Client: The target is a bacterial DUF433 domain-containing protein, possibly just one domain of it: MSPKIQRYFIQKTPGVCGGNARIRDTRIAVWTLVSFRQQGASDEELLRNYPALTPEDLEAVWSYYQEHPQEIDQVIANDA

The starting binder is a nanobody, numbered sequentially along its chain: DVQLVESGGGLVQAGGSLRLSCAASGFTISDYLMYWGRQAPGKGREWVSGIFPGGGSTAYASSVKGRFTISRDNAKNTLYLQMNNLKPEDTALYYCVKIDDPNFSGFFDGDEYAYWGQGTQVTVSS

Folding the sequences together gives this model.
């Protein structure tokens, strides 16, 4: 297992998740995971509700958010 | 047969409150990730709130956090959105959304990964 693989598995694809950052080839958006996490969801609850994800996937998502907070915060706060 | 029937919309003055209901049939609402979404005239679909299965965690768009509350009543198989301190920018057609596969966010991917209700109109006058 390699935790460093997680960083480049976050991608944006036009037409998938509205073009927002997603984990690997899933249709699970970073903003969704961050929104639930910030509002009280534990990693255990997230993994239970998104069985396609691994703990390494969540680590990648949190690292992405720490590096791109404005991008993700704007999606969660989208007034447009 | 999955059915989602939204109700409780209407015309309300700014600062007012409404409670939206989404009566679900054909599935057990507590087993699924459920969202509220909305669409204002001339705009794309906007995610409003979500709730995990089994009395799980909730989440809100920043624009509604502190004003809106998502909940469900498992005995009535019904999802709710309590909307307080309504603003004109909250004017939209509101939909409840059942996520068919929890491994798909579903909200921005259209109807392929989620079932959307027909919606209930909320109009907030200034």

Where does it sit?

Consultant: Its CDR2 faces the target's helical residues Phe36, Glu45 and Asn49, while CDR3 reaches the target's Trp31 and loop residues Cys17 and Arg27. Every structure and outcome here is computed, not measured.

Client: The first round swaps the binder's Phe52Glu/Ser57Gln, in CDR2. What happens?

Consultant: Predicted affinity decreases sharply, and no reliable pose emerges. Phe52 originally rests against the target's Phe36, Glu45, Leu46, Asn49 and Tyr50, while Ser57 hydrogen-bonds to Glu45. A negative charge probably suits that partly oily, partly acidic patch poorly, though either swap could be responsible.

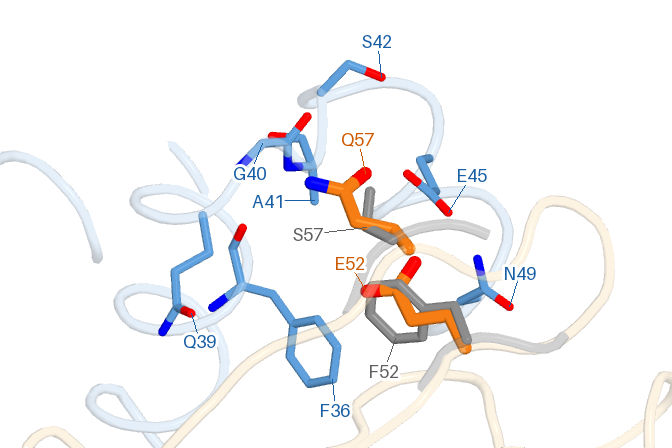
Phe52Glu/Ser57Gln overlaid on the earlier pose near Phe36, Glu45 and Asn49, with old side chains gray, new ones orange and target residues blue. These views use one predicted model apiece and draw its polar contacts as dashes; the text counts only contacts that most of the models share.

Client: And Tyr35Lys, in CDR1?

Consultant: The modelled interaction gets much weaker, again without a dependable pose. Tyr35 only grazes the target's Thr32, Phe36 and Tyr50, so its contacts hardly explain this.

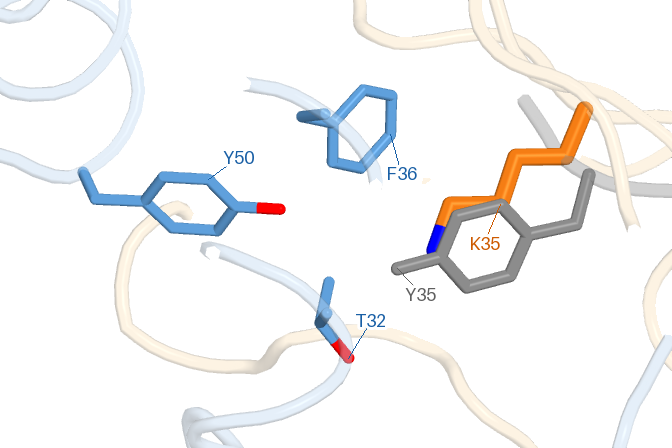
Tyr35Lys beside the target's Thr32, Phe36 and Tyr50.

Client: What about Phe104Tyr, in CDR3?

Consultant: Predicted affinity increases, making this the current lead. Both rings lie against the target's Arg27. The added hydroxyl may suit that polar neighbor, but no new contact accounts for the gain.

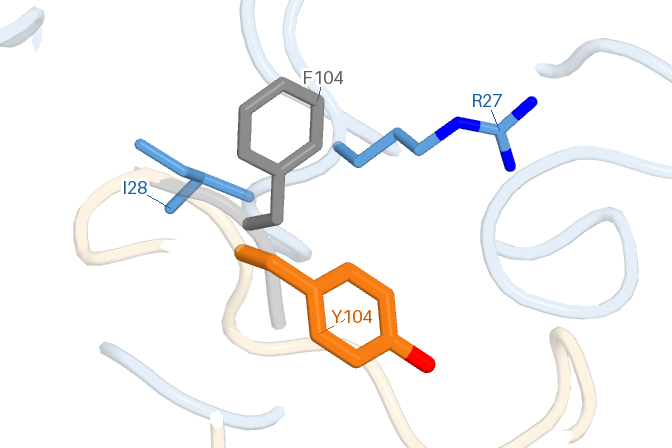
Phe104Tyr near the target's Arg27 and Ile28.

Client: How does Ser57Lys/Ala59Leu compare?

Consultant: It leaves the modelled interaction far weaker. Lys57 touches the target's Gly40 and Ala41 but loses serine's hydrogen bonds to Glu45, despite its complementary charge. Leu59 keeps the target's Phe36 and trades Ser35 for Gln39. The binder's Phe52 also loses Leu46 and Tyr50, suggesting that the added bulk displaces CDR2.

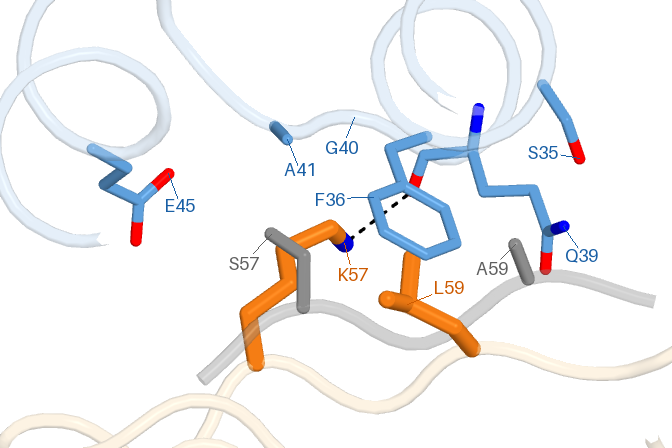
Ser57Lys/Ala59Leu among the target's Phe36, Gln39, Ala41 and Glu45.

Client: And Ser57Leu/Tyr113Phe?

Consultant: There is a large decrease in predicted affinity. Leu57 still touches the target's Ala41, and Phe113 in CDR3 its Arg27, but both lack a hydroxyl. The hydrogen bonds to Glu45 and Arg27 vanish together, so their costs cannot be separated.

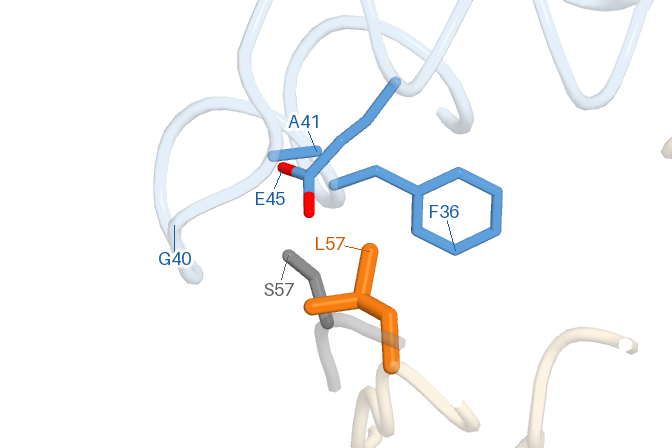
Ser57Leu near the target's Ala41 and Glu45.

Client: What does Phe52Leu/Phe107Leu do?

Consultant: The modelled interaction gets weaker. Leu52 keeps the target's Phe36, Glu45 and Asn49 but loses Leu46 and Tyr50. In CDR3, Leu107 gives up phenylalanine's contact with the target's Trp31, perhaps because an aromatic face fits tryptophan better.

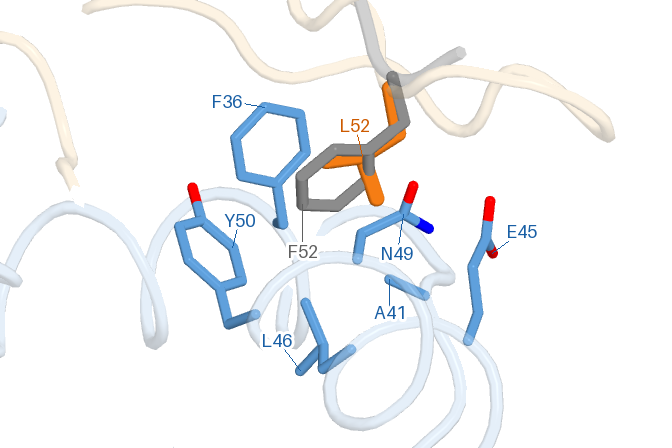
Phe52Leu facing the target's Phe36, Glu45, Leu46 and Tyr50.

Client: Next, Ser57Leu/Asn103Asp?

Consultant: Predicted affinity decreases steeply, with no trustworthy pose. In the current lead, CDR3's Asn103 touches the target's Pro51 and hydrogen-bonds to its Ala52 backbone. Aspartate lacks asparagine's side-chain donor and leucine lacks serine's hydroxyl, so both may disrupt polar contacts.

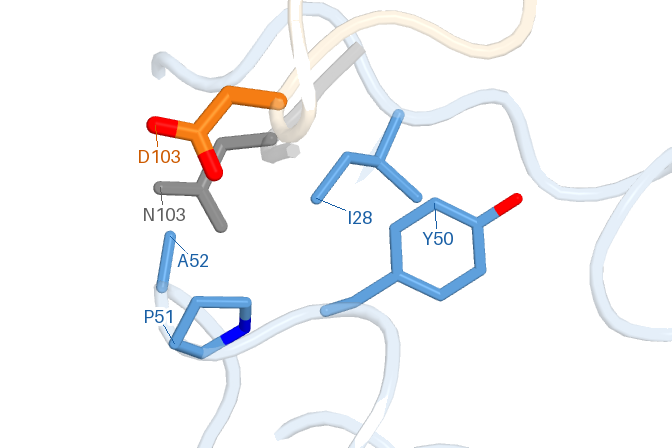
Asn103Asp near the target's Tyr50, Pro51 and Ala52.

Client: And Phe52Leu/Gly54Phe?

Consultant: The modelled interaction gets stronger, and this becomes the current lead. Leu52 retains all of phenylalanine's target partners except Leu46. Where Gly54 makes no lasting contact, Phe54 leans on the target's Arg48 and Asn49, with a backbone hydrogen bond to Asn49. The binder's Gly56 also gains a backbone bond to Glu45. A better-seated CDR2 is plausible, though neither swap is isolated.

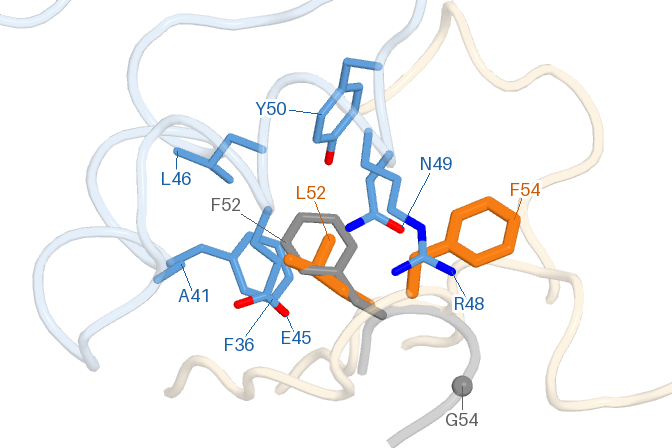
Phe52Leu/Gly54Phe beside the target's Phe36, Glu45, Arg48 and Asn49.

Client: What about Phe54Thr?

Consultant: Predicted affinity is essentially unchanged, so the current lead keeps Phe54. Threonine lies less against the target's Asn49 but preserves the backbone bond to it and the Arg48 contact. The ring itself seems dispensable.

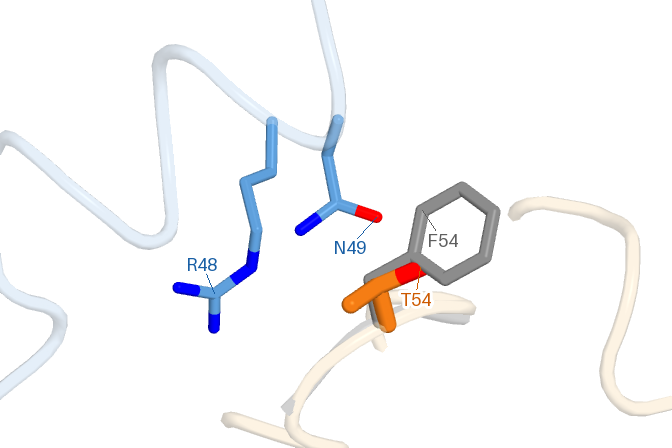
Phe54Thr next to the target's Arg48 and Asn49.

Client: And Leu33Trp, in CDR1?

Consultant: A large drop in predicted affinity follows. Leu33 touches the target's Phe36, and tryptophan adds Thr32 and Tyr50, but the binder's Leu52 loses Tyr50. The big ring probably crowds its neighbor, so touching more residues need not mean fitting better.

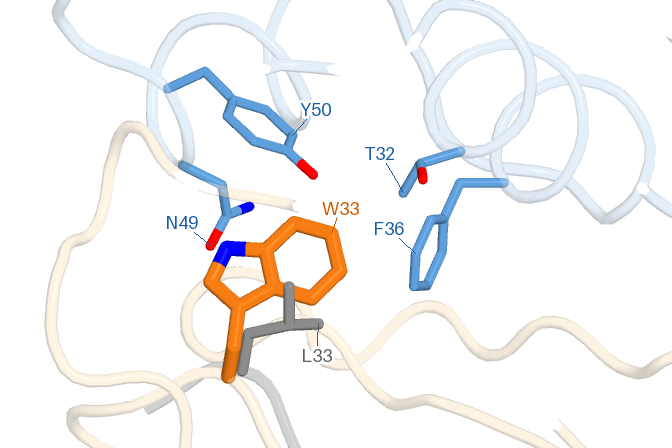
Leu33Trp among the target's Thr32, Phe36 and Tyr50.

Client: How does Gly106Arg/Tyr113Ile fare?

Consultant: The modelled interaction gets considerably weaker. Gly106 only skims the target's Arg27, Ala29 and Thr32, while Tyr113 hydrogen-bonds to Arg27. Neither replacement holds a contact, and the binder's Phe107 loses Trp31. A long, positive side chain near the target's arginine may unsettle CDR3.

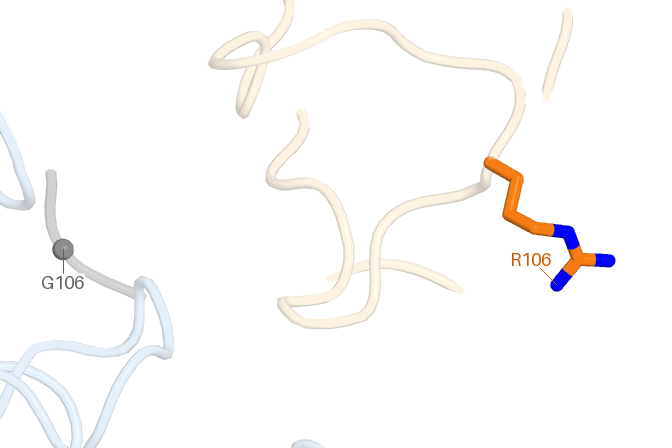
Gly106Arg with the old binder overlaid on the new pose and no target residue close enough to draw.

Client: And Tyr104Pro/Ser105Asn?

Consultant: Predicted affinity decreases greatly. Pro104 loses tyrosine's contact with the target's Arg27. Ser105 hydrogen-bonds to the target's Arg27, Ala29 and Thr32, whereas Asn105 merely brushes Tyr50. Proline's rigidity or asparagine's bulk may spoil this close approach.

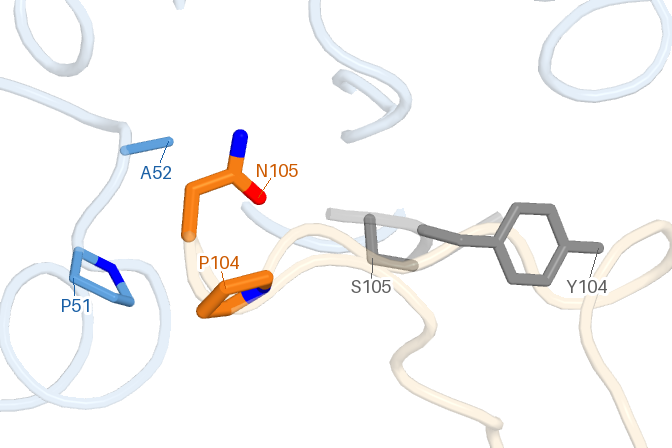
Tyr104Pro/Ser105Asn near the target's Pro51 and Ala52, with the old binder overlaid on the new pose.

Client: What comes of Phe108Tyr/Tyr113His?

Consultant: A stronger modelled interaction, and a new current lead. Tyr108 keeps phenylalanine's contact with the target's Trp31 and adds a backbone-to-backbone hydrogen bond with Gly18. His113 loses contact with Arg27, so tyrosine's bond there appears nonessential. The gain may reflect a subtly repositioned loop, but cannot be assigned to either swap alone.

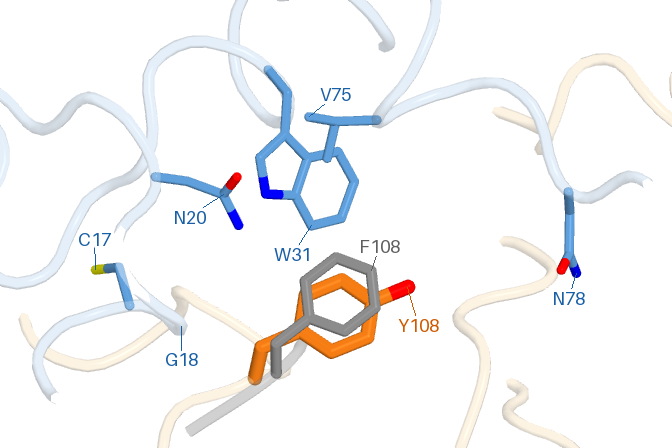
Phe108Tyr near the target's Cys17, Gly18 and Trp31.

Client: And Gly106Trp/Tyr108Phe?

Consultant: The modelled interaction gets far weaker. In the current lead, Gly106 has a backbone bond to the target's Arg27, which disappears with tryptophan. Phe108 holds neither Gly18 nor Trp31 on the target. Since earlier leads accommodate Phe108, bulk at 106 is the likelier cause.

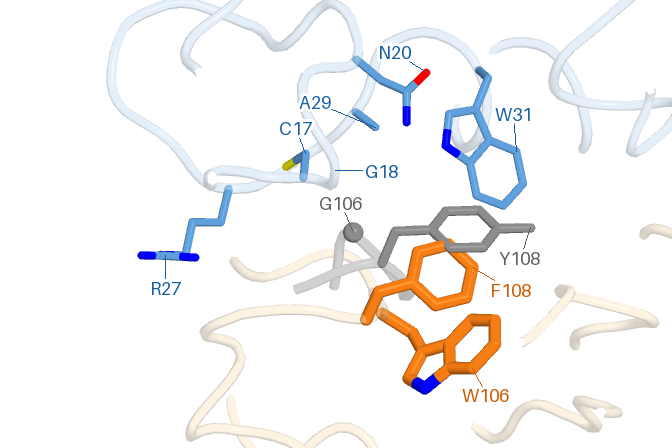
Gly106Trp/Tyr108Phe around the target's Gly18, Arg27 and Trp31.

Client: What about Thr58Tyr/Phe107Leu?

Consultant: Predicted affinity decreases substantially. CDR2's position 58 only grazes the target's Phe36 and Gln39 with either side chain. Leu107 again loses the target's Trp31, which supports a role for the ring, though Tyr58 may share the blame.

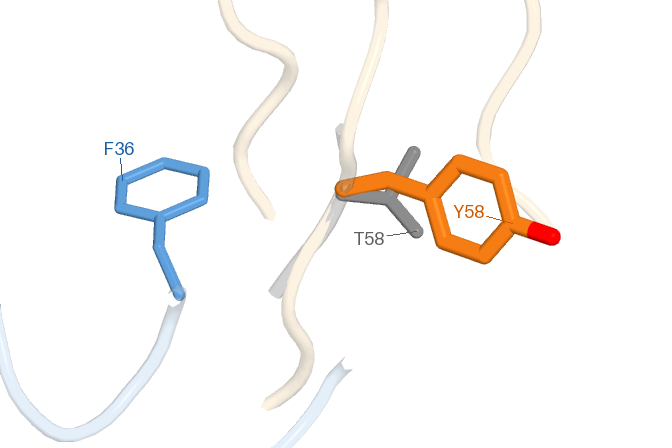
Thr58Tyr near the target's Phe36.

Client: And Ile51Phe/Leu52Ile?

Consultant: This gives a weaker modelled interaction. The binder's position 51 stays marginal to the target's Phe36. Ile52 keeps the target's Phe36 and Asn49 but loses Glu45 and Tyr50, perhaps because branching closer to the backbone fits less well.

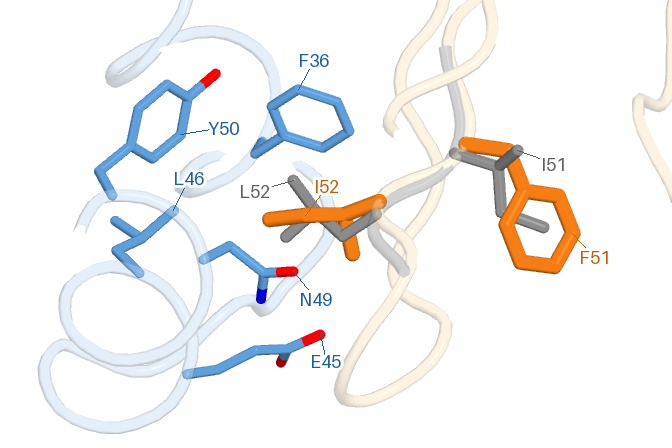
Ile51Phe/Leu52Ile facing the target's Phe36, Glu45, Asn49 and Tyr50.

Client: Which design comes out best overall?

Consultant: The one carrying Phe52Leu/Gly54Phe/Phe104Tyr/Phe108Tyr/Tyr113His. Its predicted affinity is far higher than the starting design's, and its interface is modelled with confidence.

Its sequence is: DVQLVESGGGLVQAGGSLRLSCAASGFTISDYLMYWGRQAPGKGREWVSGILPFGGSTAYASSVKGRFTISRDNAKNTLYLQMNNLKPEDTALYYCVKIDDPNYSGFYDGDEHAYWGQGTQVTVSS

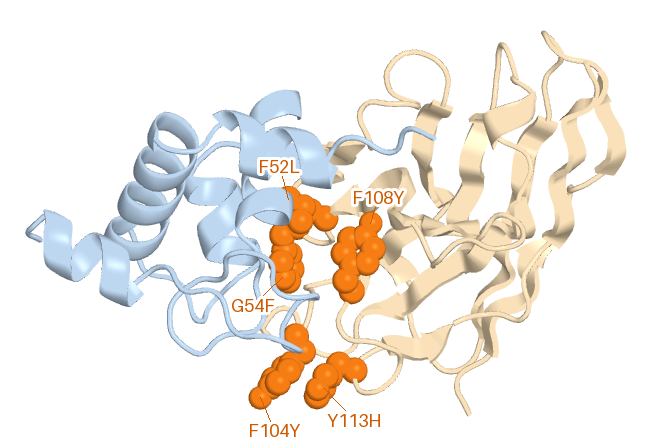
The whole final complex, with the target pale blue, the binder pale orange and side chains differing from the start as orange spheres.

Client: So what does this target want from a binder?

Consultant: Around the target's Phe36 and Tyr50, the predictions favor moderately sized hydrophobic side chains: leucine at binder position 33, and leucine or phenylalanine at 52. Alongside, they favor a small Ser57 hydrogen-bonding to the target's Glu45, and phenylalanine or threonine at 54, with its backbone bonded to Asn49.

In CDR3, they favor Tyr104 against the target's Arg27, with small Ser105 and Gly106 letting the backbone approach it, and aromatic Phe107 and Tyr108 against Trp31. The binder's Asp109 forms a salt bridge with Arg27, though no round tests it.

They disfavor tryptophan at binder position 33, lysine at 35, glutamate at 52, bulk at 57 or 106, and disruption of 104 and 105. Only the first two are isolated by single swaps, so the other warnings are less certain.